Nanobody substitutions against an AbiEi antitoxin

The target is a transcriptional regulator, the AbiEi antitoxin of a type IV toxin-antitoxin system, from Candidatus Aquiluna sp. UB-MaderosW2red.

Target sequence: MDSIVQKIRRSVARQSSDVVLRKDMLRFGSSARVDVALAQLVDIGSLIRIGRGVYAKTRKTASGDVVLEGSFWALSREALSKLGVEYEVHPLIRAWEAGETDQIPMRLIVKTATRVSRKMSVGQIGIEYVSKF

Starting nanobody, numbered sequentially along the chain: EVQLVESGGGLVQTGDSLRLSCAASGSLLFLLGMAWFRQAPGKQRELVARVLDSGKIFYADFAKVRFTISRDTAKQTVYLQMSSLRPEDTAVYYCAVERFGRTYWGQGTQVTVSS

A model of the two together, with the target as the first chain:
Amino acid sequence: MDSIVQKIRRSVARQSSDVVLRKDMLRFGSSARVDVALAQLVDIGSLIRIGRGVYAKTRKTASGDVVLEGSFWALSREALSKLGVEYEVHPLIRAWEAGETDQIPMRLIVKTATRVSRKMSVGQIGIEYVSKF
Amino acid sequence: EVQLVESGGGLVQTGDSLRLSCAASGSLLFLLGMAWFRQAPGKQRELVARVLDSGKIFYADFAKVRFTISRDTAKQTVYLQMSSLRPEDTAVYYCAVERFGRTYWGQGTQVTVSS
Repeated sequence: MDSIVQKIRRSVARQSSDVVLRKDMLRFGSSARVDVALAQLVDIGSLIRIGRGVYAKTRKTASGDVVLEGSFWALSREALSKLGVEYEVHPLIRAWEAGETDQIPMRLIVKTATRVSRKMSVGQIGIEYVSKF
Repeated sequence: EVQLVESGGGLVQTGDSLRLSCAASGSLLFLLGMAWFRQAPGKQRELVARVLDSGKIFYADFAKVRFTISRDTAKQTVYLQMSSLRPEDTAVYYCAVERFGRTYWGQGTQVTVSS
């Protein structure tokens, strides 16, 4: 007999993507029970919460450190896509990704057509949403 | 906090190959890319190759044919395979972790190519 935590762990292990959405885990139980299960997975270091209802997979390195499977920027893009948010990447970030500059972007800025209230961050660094550049 | 350890440098002859390794410890949370740079005596540090968090790869013109960058995400390690080495490749090679707002640098590993 599988607990909700065990069902979520199995589902997370089977998916190839690194972002885990709370809304997708609700198929395993009630909202309150799923929230408890997700919190347990965060507590043991299997997931990290990066925003409301948005979690990321972790892994252990060869040295035993617990780290994200992907970078915060990669996880943020995956999360926005999974949430159905259309966005444009800031021109300075695009220039970096195109190899047109060696200057490191300072901030994670995207433009969205619709207002996005969901904050996504880890520590002091987060994604910023703007209506225009 | 990120710490970087390069290895694999040394003295080799023209035409030889070397594989440089750079192991990152700590969190790569805000990673944009990992890269190899080099600095020859009396010259400015220059990009050799970069691999973005997306997996996209860039090479300097001098490196496009003879060098290959790769990344083992499970080990948080980036490699530079250097082939057909020439005396002009003699430099200190630096690993870099490039993240939003900051670049972390390794101590560098010396590569010397004798004629």

All structures here are computed models, and the binding effects are predicted from them rather than measured.

The binder's Arg50, in CDR2, packs against the target's Trp96 and forms a salt bridge with Asp102. What does Arg50Leu do?

Result: The variant is predicted to bind far worse, and no reliable complex emerges. Leucine is shorter and uncharged, so it probably cannot replace a side chain that both lies against the tryptophan and reaches the aspartate. The starting design remains the baseline, the best design so far.

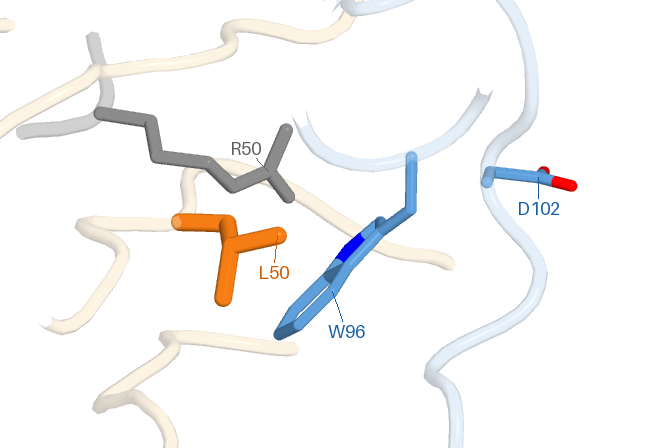
Arg50Leu beside the target's Trp96 and Asp102, with the old side chain in gray, the new one in orange and target residues in blue. Dashes in these pictures mark polar contacts in a single prediction; the text follows the consensus of the predictions, so the two can differ.

Lys56, in the binder's CDR2, only grazes the target's Glu97 and Ala98. How does Lys56Arg compare?

Result: Predicted affinity is essentially unchanged, and lysine stays. Arginine hydrogen-bonds to the Glu97 backbone and packs against Ala98, while the binder's Asp53 loses its salt bridge to the target's Arg77. These changes may offset each other.

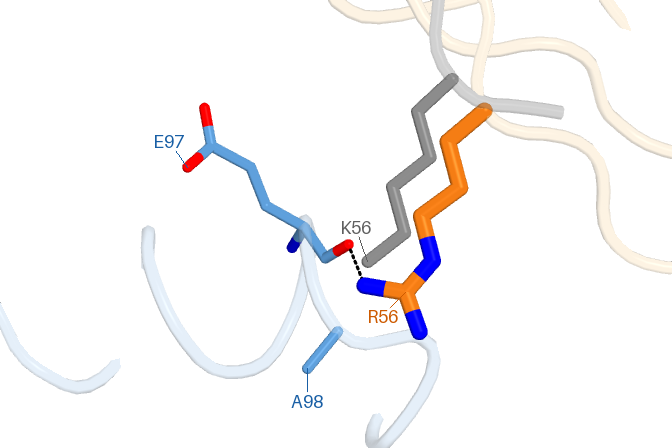
Lys56Arg with the target's Glu97 and Ala98.

In CDR3, the binder's Phe100 rests against the target's Trp73, Ile93, Pro105, Arg107 and Leu108. What happens with Phe100Ser?

Result: The modelled interaction gets much weaker, with no dependable binding pose. A small polar serine would leave this largely hydrophobic patch uncovered. The baseline keeps phenylalanine.

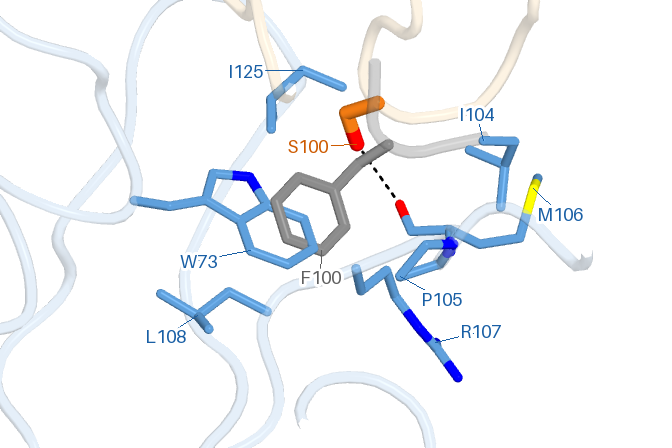
Phe100Ser among the target's Trp73, Ile104 through Leu108, and Ile125.

The binder's Leu32, in CDR1, packs against the target's Trp96 and Pro105. What is the effect of Leu32Tyr?

Result: Predicted affinity decreases sharply, and the variant cannot be placed on the target with confidence. Tyrosine's larger, rigid ring may not fit the space that leucine fills. The substitution is dropped.

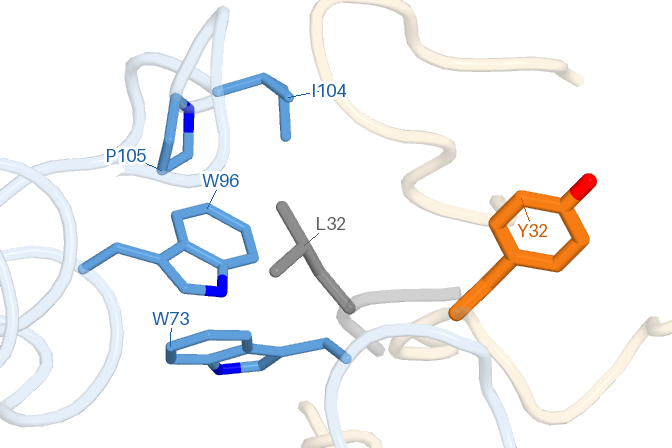
Leu32Tyr, laid onto the baseline pose, with the target's Trp73, Trp96, Ile104 and Pro105.

Glu98, in the binder's CDR3, lies against the target's Trp96 and Ile104. How does the charge reversal Glu98Lys fare?

Result: It is predicted to bind more weakly, so glutamate stays. Lysine still touches Trp96 but not Ile104. The binder's Leu32 and Asp53 gain packing, but its Arg50 comes off the target's Trp96, and its Leu29 stops packing on the target's Phe72 and Val122. A positive charge near Arg50 may unsettle the interface.

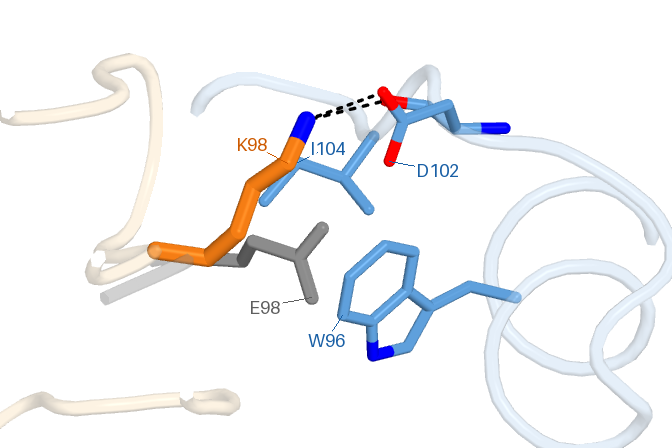
Glu98Lys with the target's Trp96, Asp102 and Ile104.

The binder's Asp53, in CDR2, hydrogen-bonds to the target's Ser71 and pairs with Arg77, while sitting near the like-charged Glu97. What follows from Asp53Ala?

Result: The predicted effect is negative, and the baseline stands. Alanine only brushes Ser71, and packing is lost between the binder's Leu29 and the target's Phe72, and between the binder's Phe100 and the target's Ile93. Aspartate's polar contacts apparently outweigh any repulsion from Glu97.

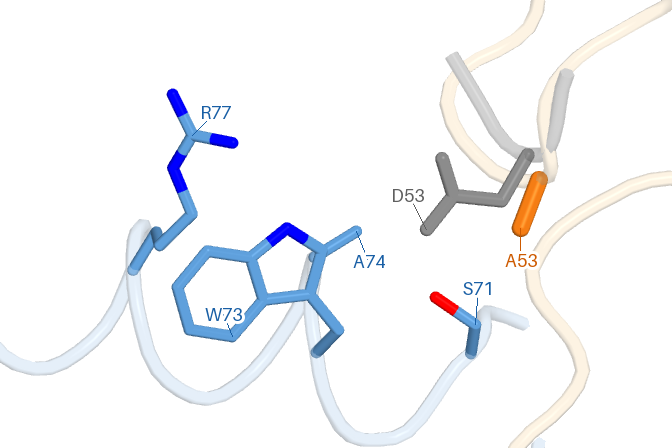
Asp53Ala with the target's Ser71, Trp73, Ala74 and Arg77.

Phe58, in the binder's CDR2, covers the target's Glu97, Ala98 and Gly99. What does Phe58Ser change?

Result: This variant is predicted to bind worse and is set aside. Serine makes no lasting target contact, and the binder's Ala74, Leu29 and Phe100 each lose a contact, though its Leu32 gains one. The broad ring probably helps by lying across the small residues at this helix end.

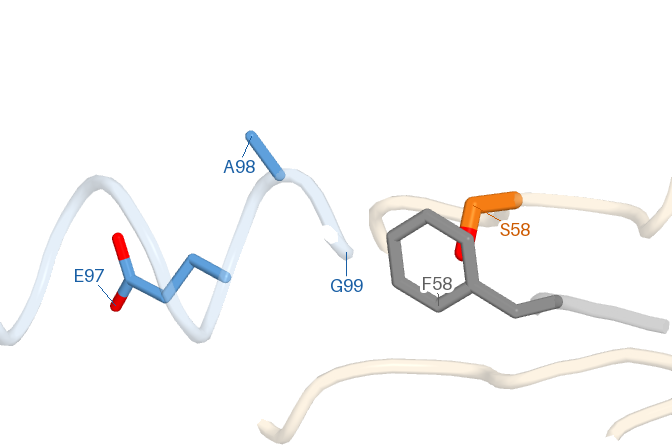
Phe58Ser beside the target's Glu97, Ala98 and Gly99.

This step returns to the binder's Glu98 and its packing on the target's Trp96 and Ile104. What comes of Glu98Pro?

Result: The modelled interaction gets weaker, leaving the baseline as it is. Proline touches Ile104 but not Trp96. Despite new contacts elsewhere, the binder's Leu29 loses its backbone hydrogen bond to the target's Phe72 and its packing on Phe72 and Val122. The missing charge or proline's constrained backbone could be responsible.

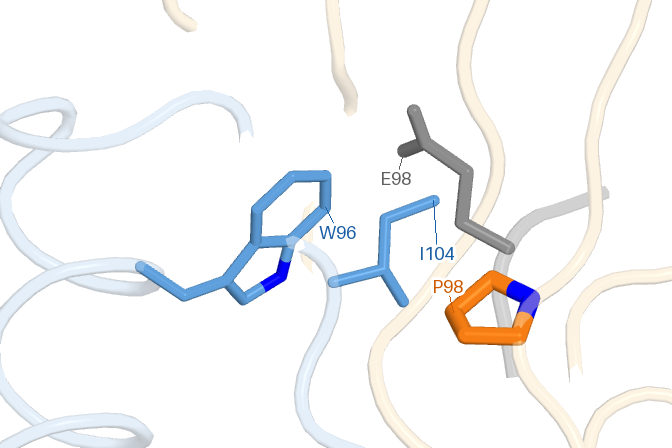
Glu98Pro with the target's Trp96 and Ile104.

How does Leu32Ser affect the binder, given that leucine sits against the target's Trp96 and Pro105?

Result: The variant is predicted to bind far more weakly, without a trustworthy pose, and is discarded. Serine probably leaves a gap beside these nonpolar rings. Together with tyrosine, this suggests that both larger and smaller side chains fit poorly.

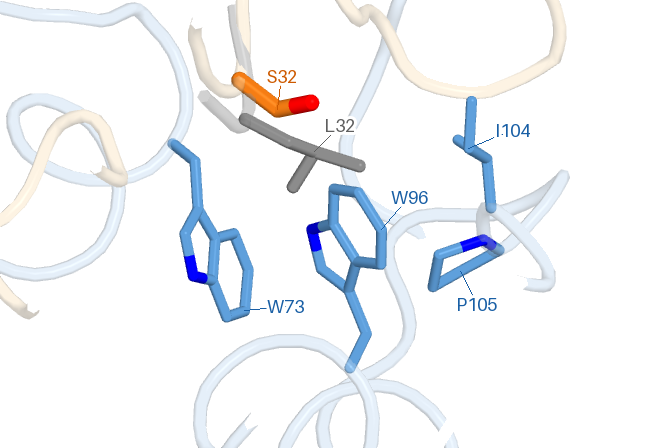
Leu32Ser with the target's Trp73, Trp96, Ile104 and Pro105.

What about Leu32Glu, which puts a charge where the binder's leucine meets the target's Trp96 and Pro105?

Result: The predicted effect is strongly negative, and again no convincing complex forms. Glutamate is near leucine in size, but burying its charge would be costly. All three replacements are consistent with a snug hydrophobic site, and leucine stays.

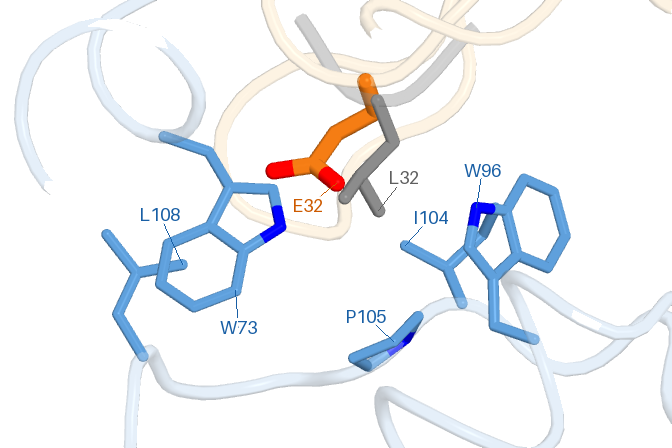
Leu32Glu, laid onto the baseline pose, with the target's Trp73, Trp96, Ile104, Pro105 and Leu108.

Glu98Asp shortens the acidic binder side chain that packs on the target's Trp96 and Ile104. What does this step do?

Result: It is predicted to bind about as well as the baseline, which keeps glutamate. Aspartate retains both contacts, although the binder's Asp53 loses its salt bridge to the target's Arg77. Set against lysine and proline, this suggests that negative charge and the paired contacts matter more than exact length.

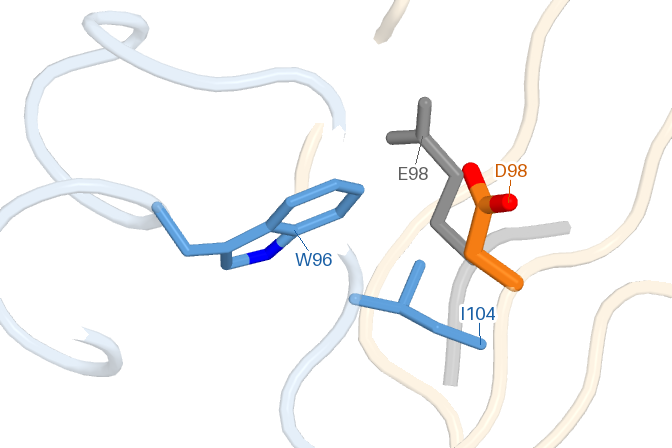
Glu98Asp with the target's Trp96 and Ile104.

The binder's Leu52, in CDR2, packs against the target's Trp96 and Glu97. What happens with Leu52Arg?

Result: Predicted affinity decreases, and the substitution is not kept. Arginine packs on Trp96 and hydrogen-bonds to its backbone, but no longer rests on Glu97. The binder's Asp53 shifts away from the target's Arg77 and Glu97, and its Leu29 stops packing on the target's Phe72. The long side chain may displace its neighbours.

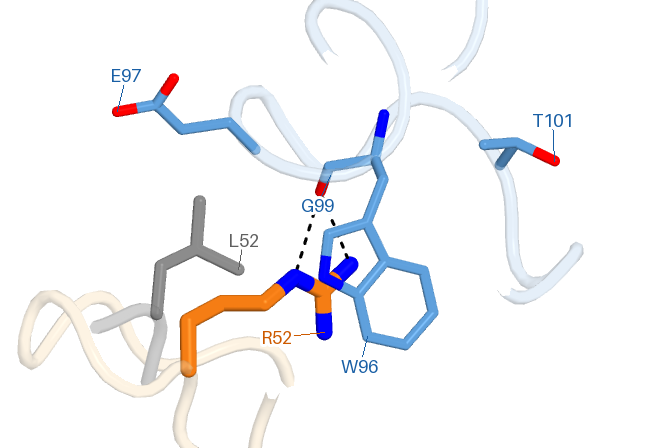
Leu52Arg with the target's Trp96, Glu97, Gly99 and Thr101.

Gly26, in the binder's CDR1, has no consistent contact with the target. What is the effect of Gly26His?

Result: The variant is predicted to bind much worse, with no reliable placement, so glycine stays. Target contacts do not explain this. Glycine may permit a backbone turn that CDR1 needs to position its other residues.

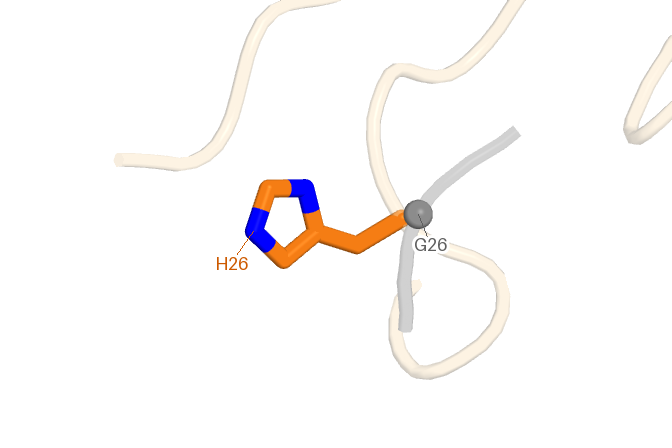
Gly26His, with no target residue close enough to be drawn.

Leu52Gly removes the binder side chain that lies on the target's Trp96 and Glu97. How does it fare?

Result: The modelled interaction gets far weaker, and no credible pose is found. Glycine offers no side chain to pack on the tryptophan and may also loosen CDR2. The baseline is retained.

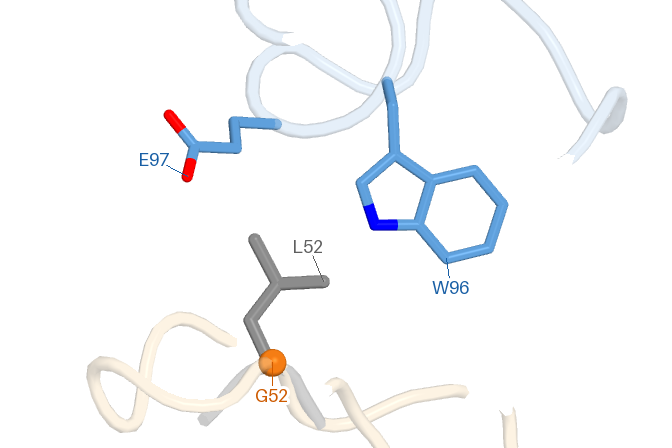
Leu52Gly, laid onto the baseline pose, with the target's Trp96 and Glu97.

And Leu52Phe, which swaps the binder's leucine for an aromatic ring beside the target's Trp96 and Glu97?

Result: It is predicted to bind worse, and leucine stays. Phenylalanine keeps both contacts and the binder's Asp53 gains some, but its Leu29 and Phe100 lose packing on the target's Phe72 and Ile93, respectively. The three replacements suggest that this position needs filling, but that extra bulk shifts the binder.

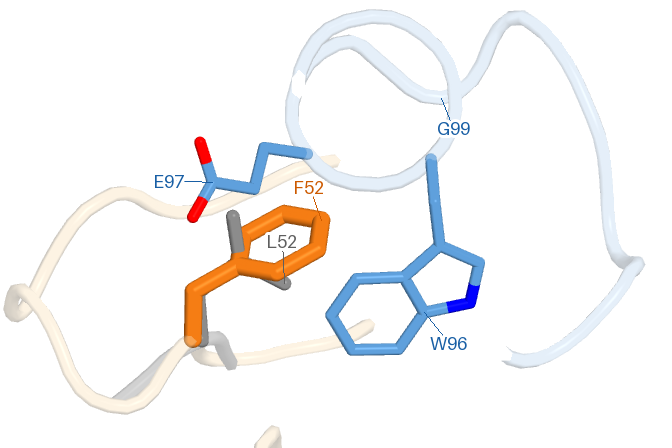
Leu52Phe with the target's Trp96, Glu97 and Gly99.

Phe30, in the binder's CDR1, packs against the target's Phe72, Val122 and Ile125. What does Phe30Gly do?

Result: The variant is predicted to bind more tightly and becomes the baseline. Glycine hardly touches Ile125, but the binder's Phe100 now also reaches the target's Met106 and Ile125, and its Asp53 packs on the target's Ser71. Despite its own contacts, the ring at position 30 may have kept CDR3 from settling closer.

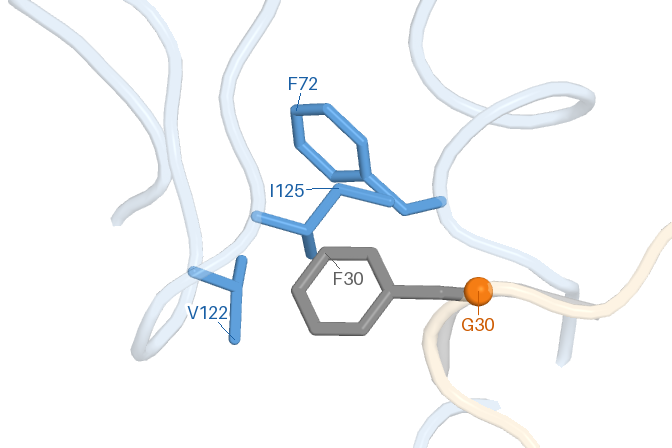
Phe30Gly with the target's Phe72, Val122 and Ile125.

The binder's Arg99, in CDR3, makes only glancing contact with the target's Ile104 and Pro105. What follows from adding Arg99Met?

Result: Predicted affinity increases, and this design, carrying both Phe30Gly and Arg99Met, is the new baseline. Methionine touches the same residues just as lightly, so contacts do not account for the gain. An uncharged side chain may simply suit these nonpolar neighbours better.

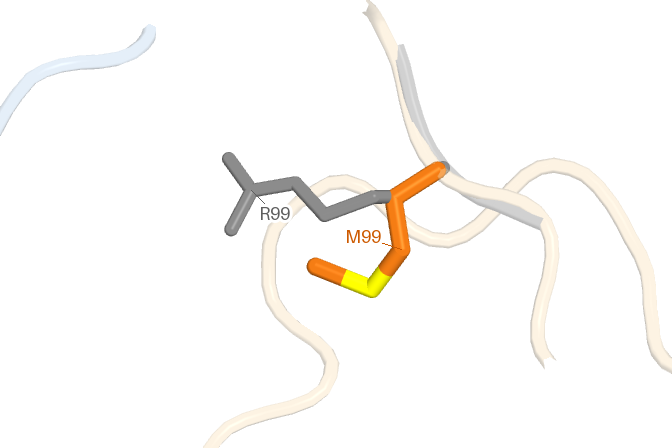
Arg99Met, with no target residue close enough to be drawn.

The binder's Phe100 now packs on the target's Trp73, Ile93, Pro105 through Leu108, and Ile125. How does Phe100Ile compare?

Result: The predicted effect is negative, so phenylalanine stays. Isoleucine keeps the other contacts but misses Trp73 and Ile93. The binder's Leu32 picks up Trp73, while its Lys56 loses a hydrogen bond that the current baseline makes to the target's Glu97 backbone. Hydrophobic character seems to preserve the pose where serine does not, but spanning the whole patch probably takes the ring.

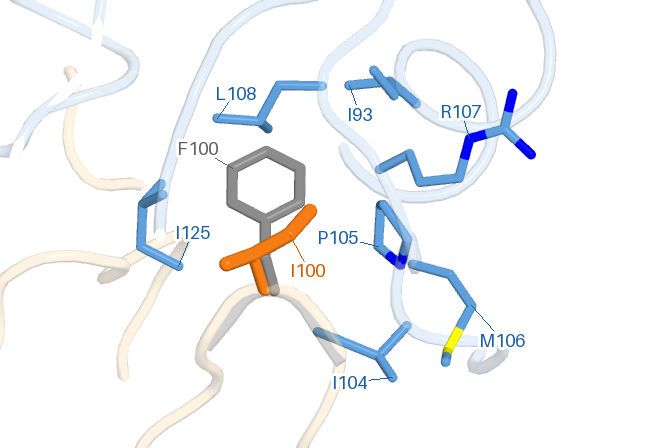
Phe100Ile among the target's Ile93, Ile104 through Leu108, and Ile125.

The best design overall carries Phe30Gly and Arg99Met. Its interface is modelled with confidence, and it is predicted to bind far better than the starting nanobody.

Final sequence: EVQLVESGGGLVQTGDSLRLSCAASGSLLGLLGMAWFRQAPGKQRELVARVLDSGKIFYADFAKVRFTISRDTAKQTVYLQMSSLRPEDTAVYYCAVEMFGRTYWGQGTQVTVSS

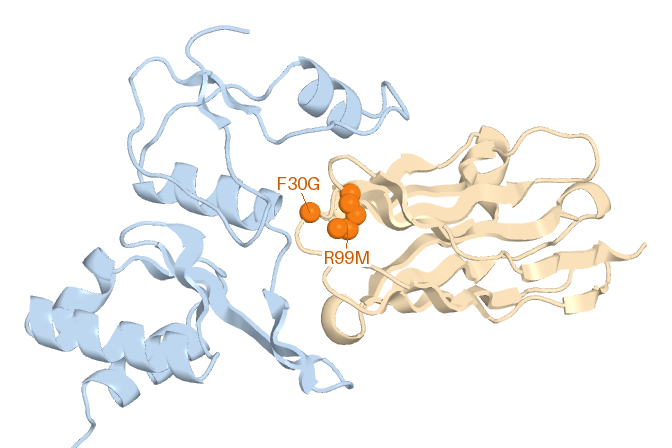
The whole final complex, with the target in pale blue, the binder in pale orange and the side chains that differ from the start as orange spheres.

What does this target want from a binder?

The predictions favor well-fitted hydrophobic packing on two neighbouring surfaces. The binder's Phe100 provides an aromatic ring for the patch formed by the target's Trp73, Ile93, Pro105 through Leu108, and Ile125. The target's Trp96 is surrounded by leucines at binder positions 32 and 52, a positively charged Arg50 that also pairs with the target's Asp102, and an acidic residue at binder position 98.

Around this core, the models favor the binder's Asp53 facing the target's Ser71 and Arg77, and its Phe58 lying over the target's Ala98 and Gly99. The binder's Leu29 is never substituted, but its packing on the target's Phe72 disappears in many variants predicted to bind worse. Glycine is preferred at binder positions 26 and 30, and methionine over arginine at 99, while lysine and arginine both serve at 56.

The predictions argue against shrinking the binder's side chains at 50, 53, 58 or 100, making 32 or 52 larger, smaller or charged, and placing lysine or proline at 98. They also caution against judging a residue by its own contacts: the well-packed Phe30 is better removed, while Gly26, away from the target, is better kept.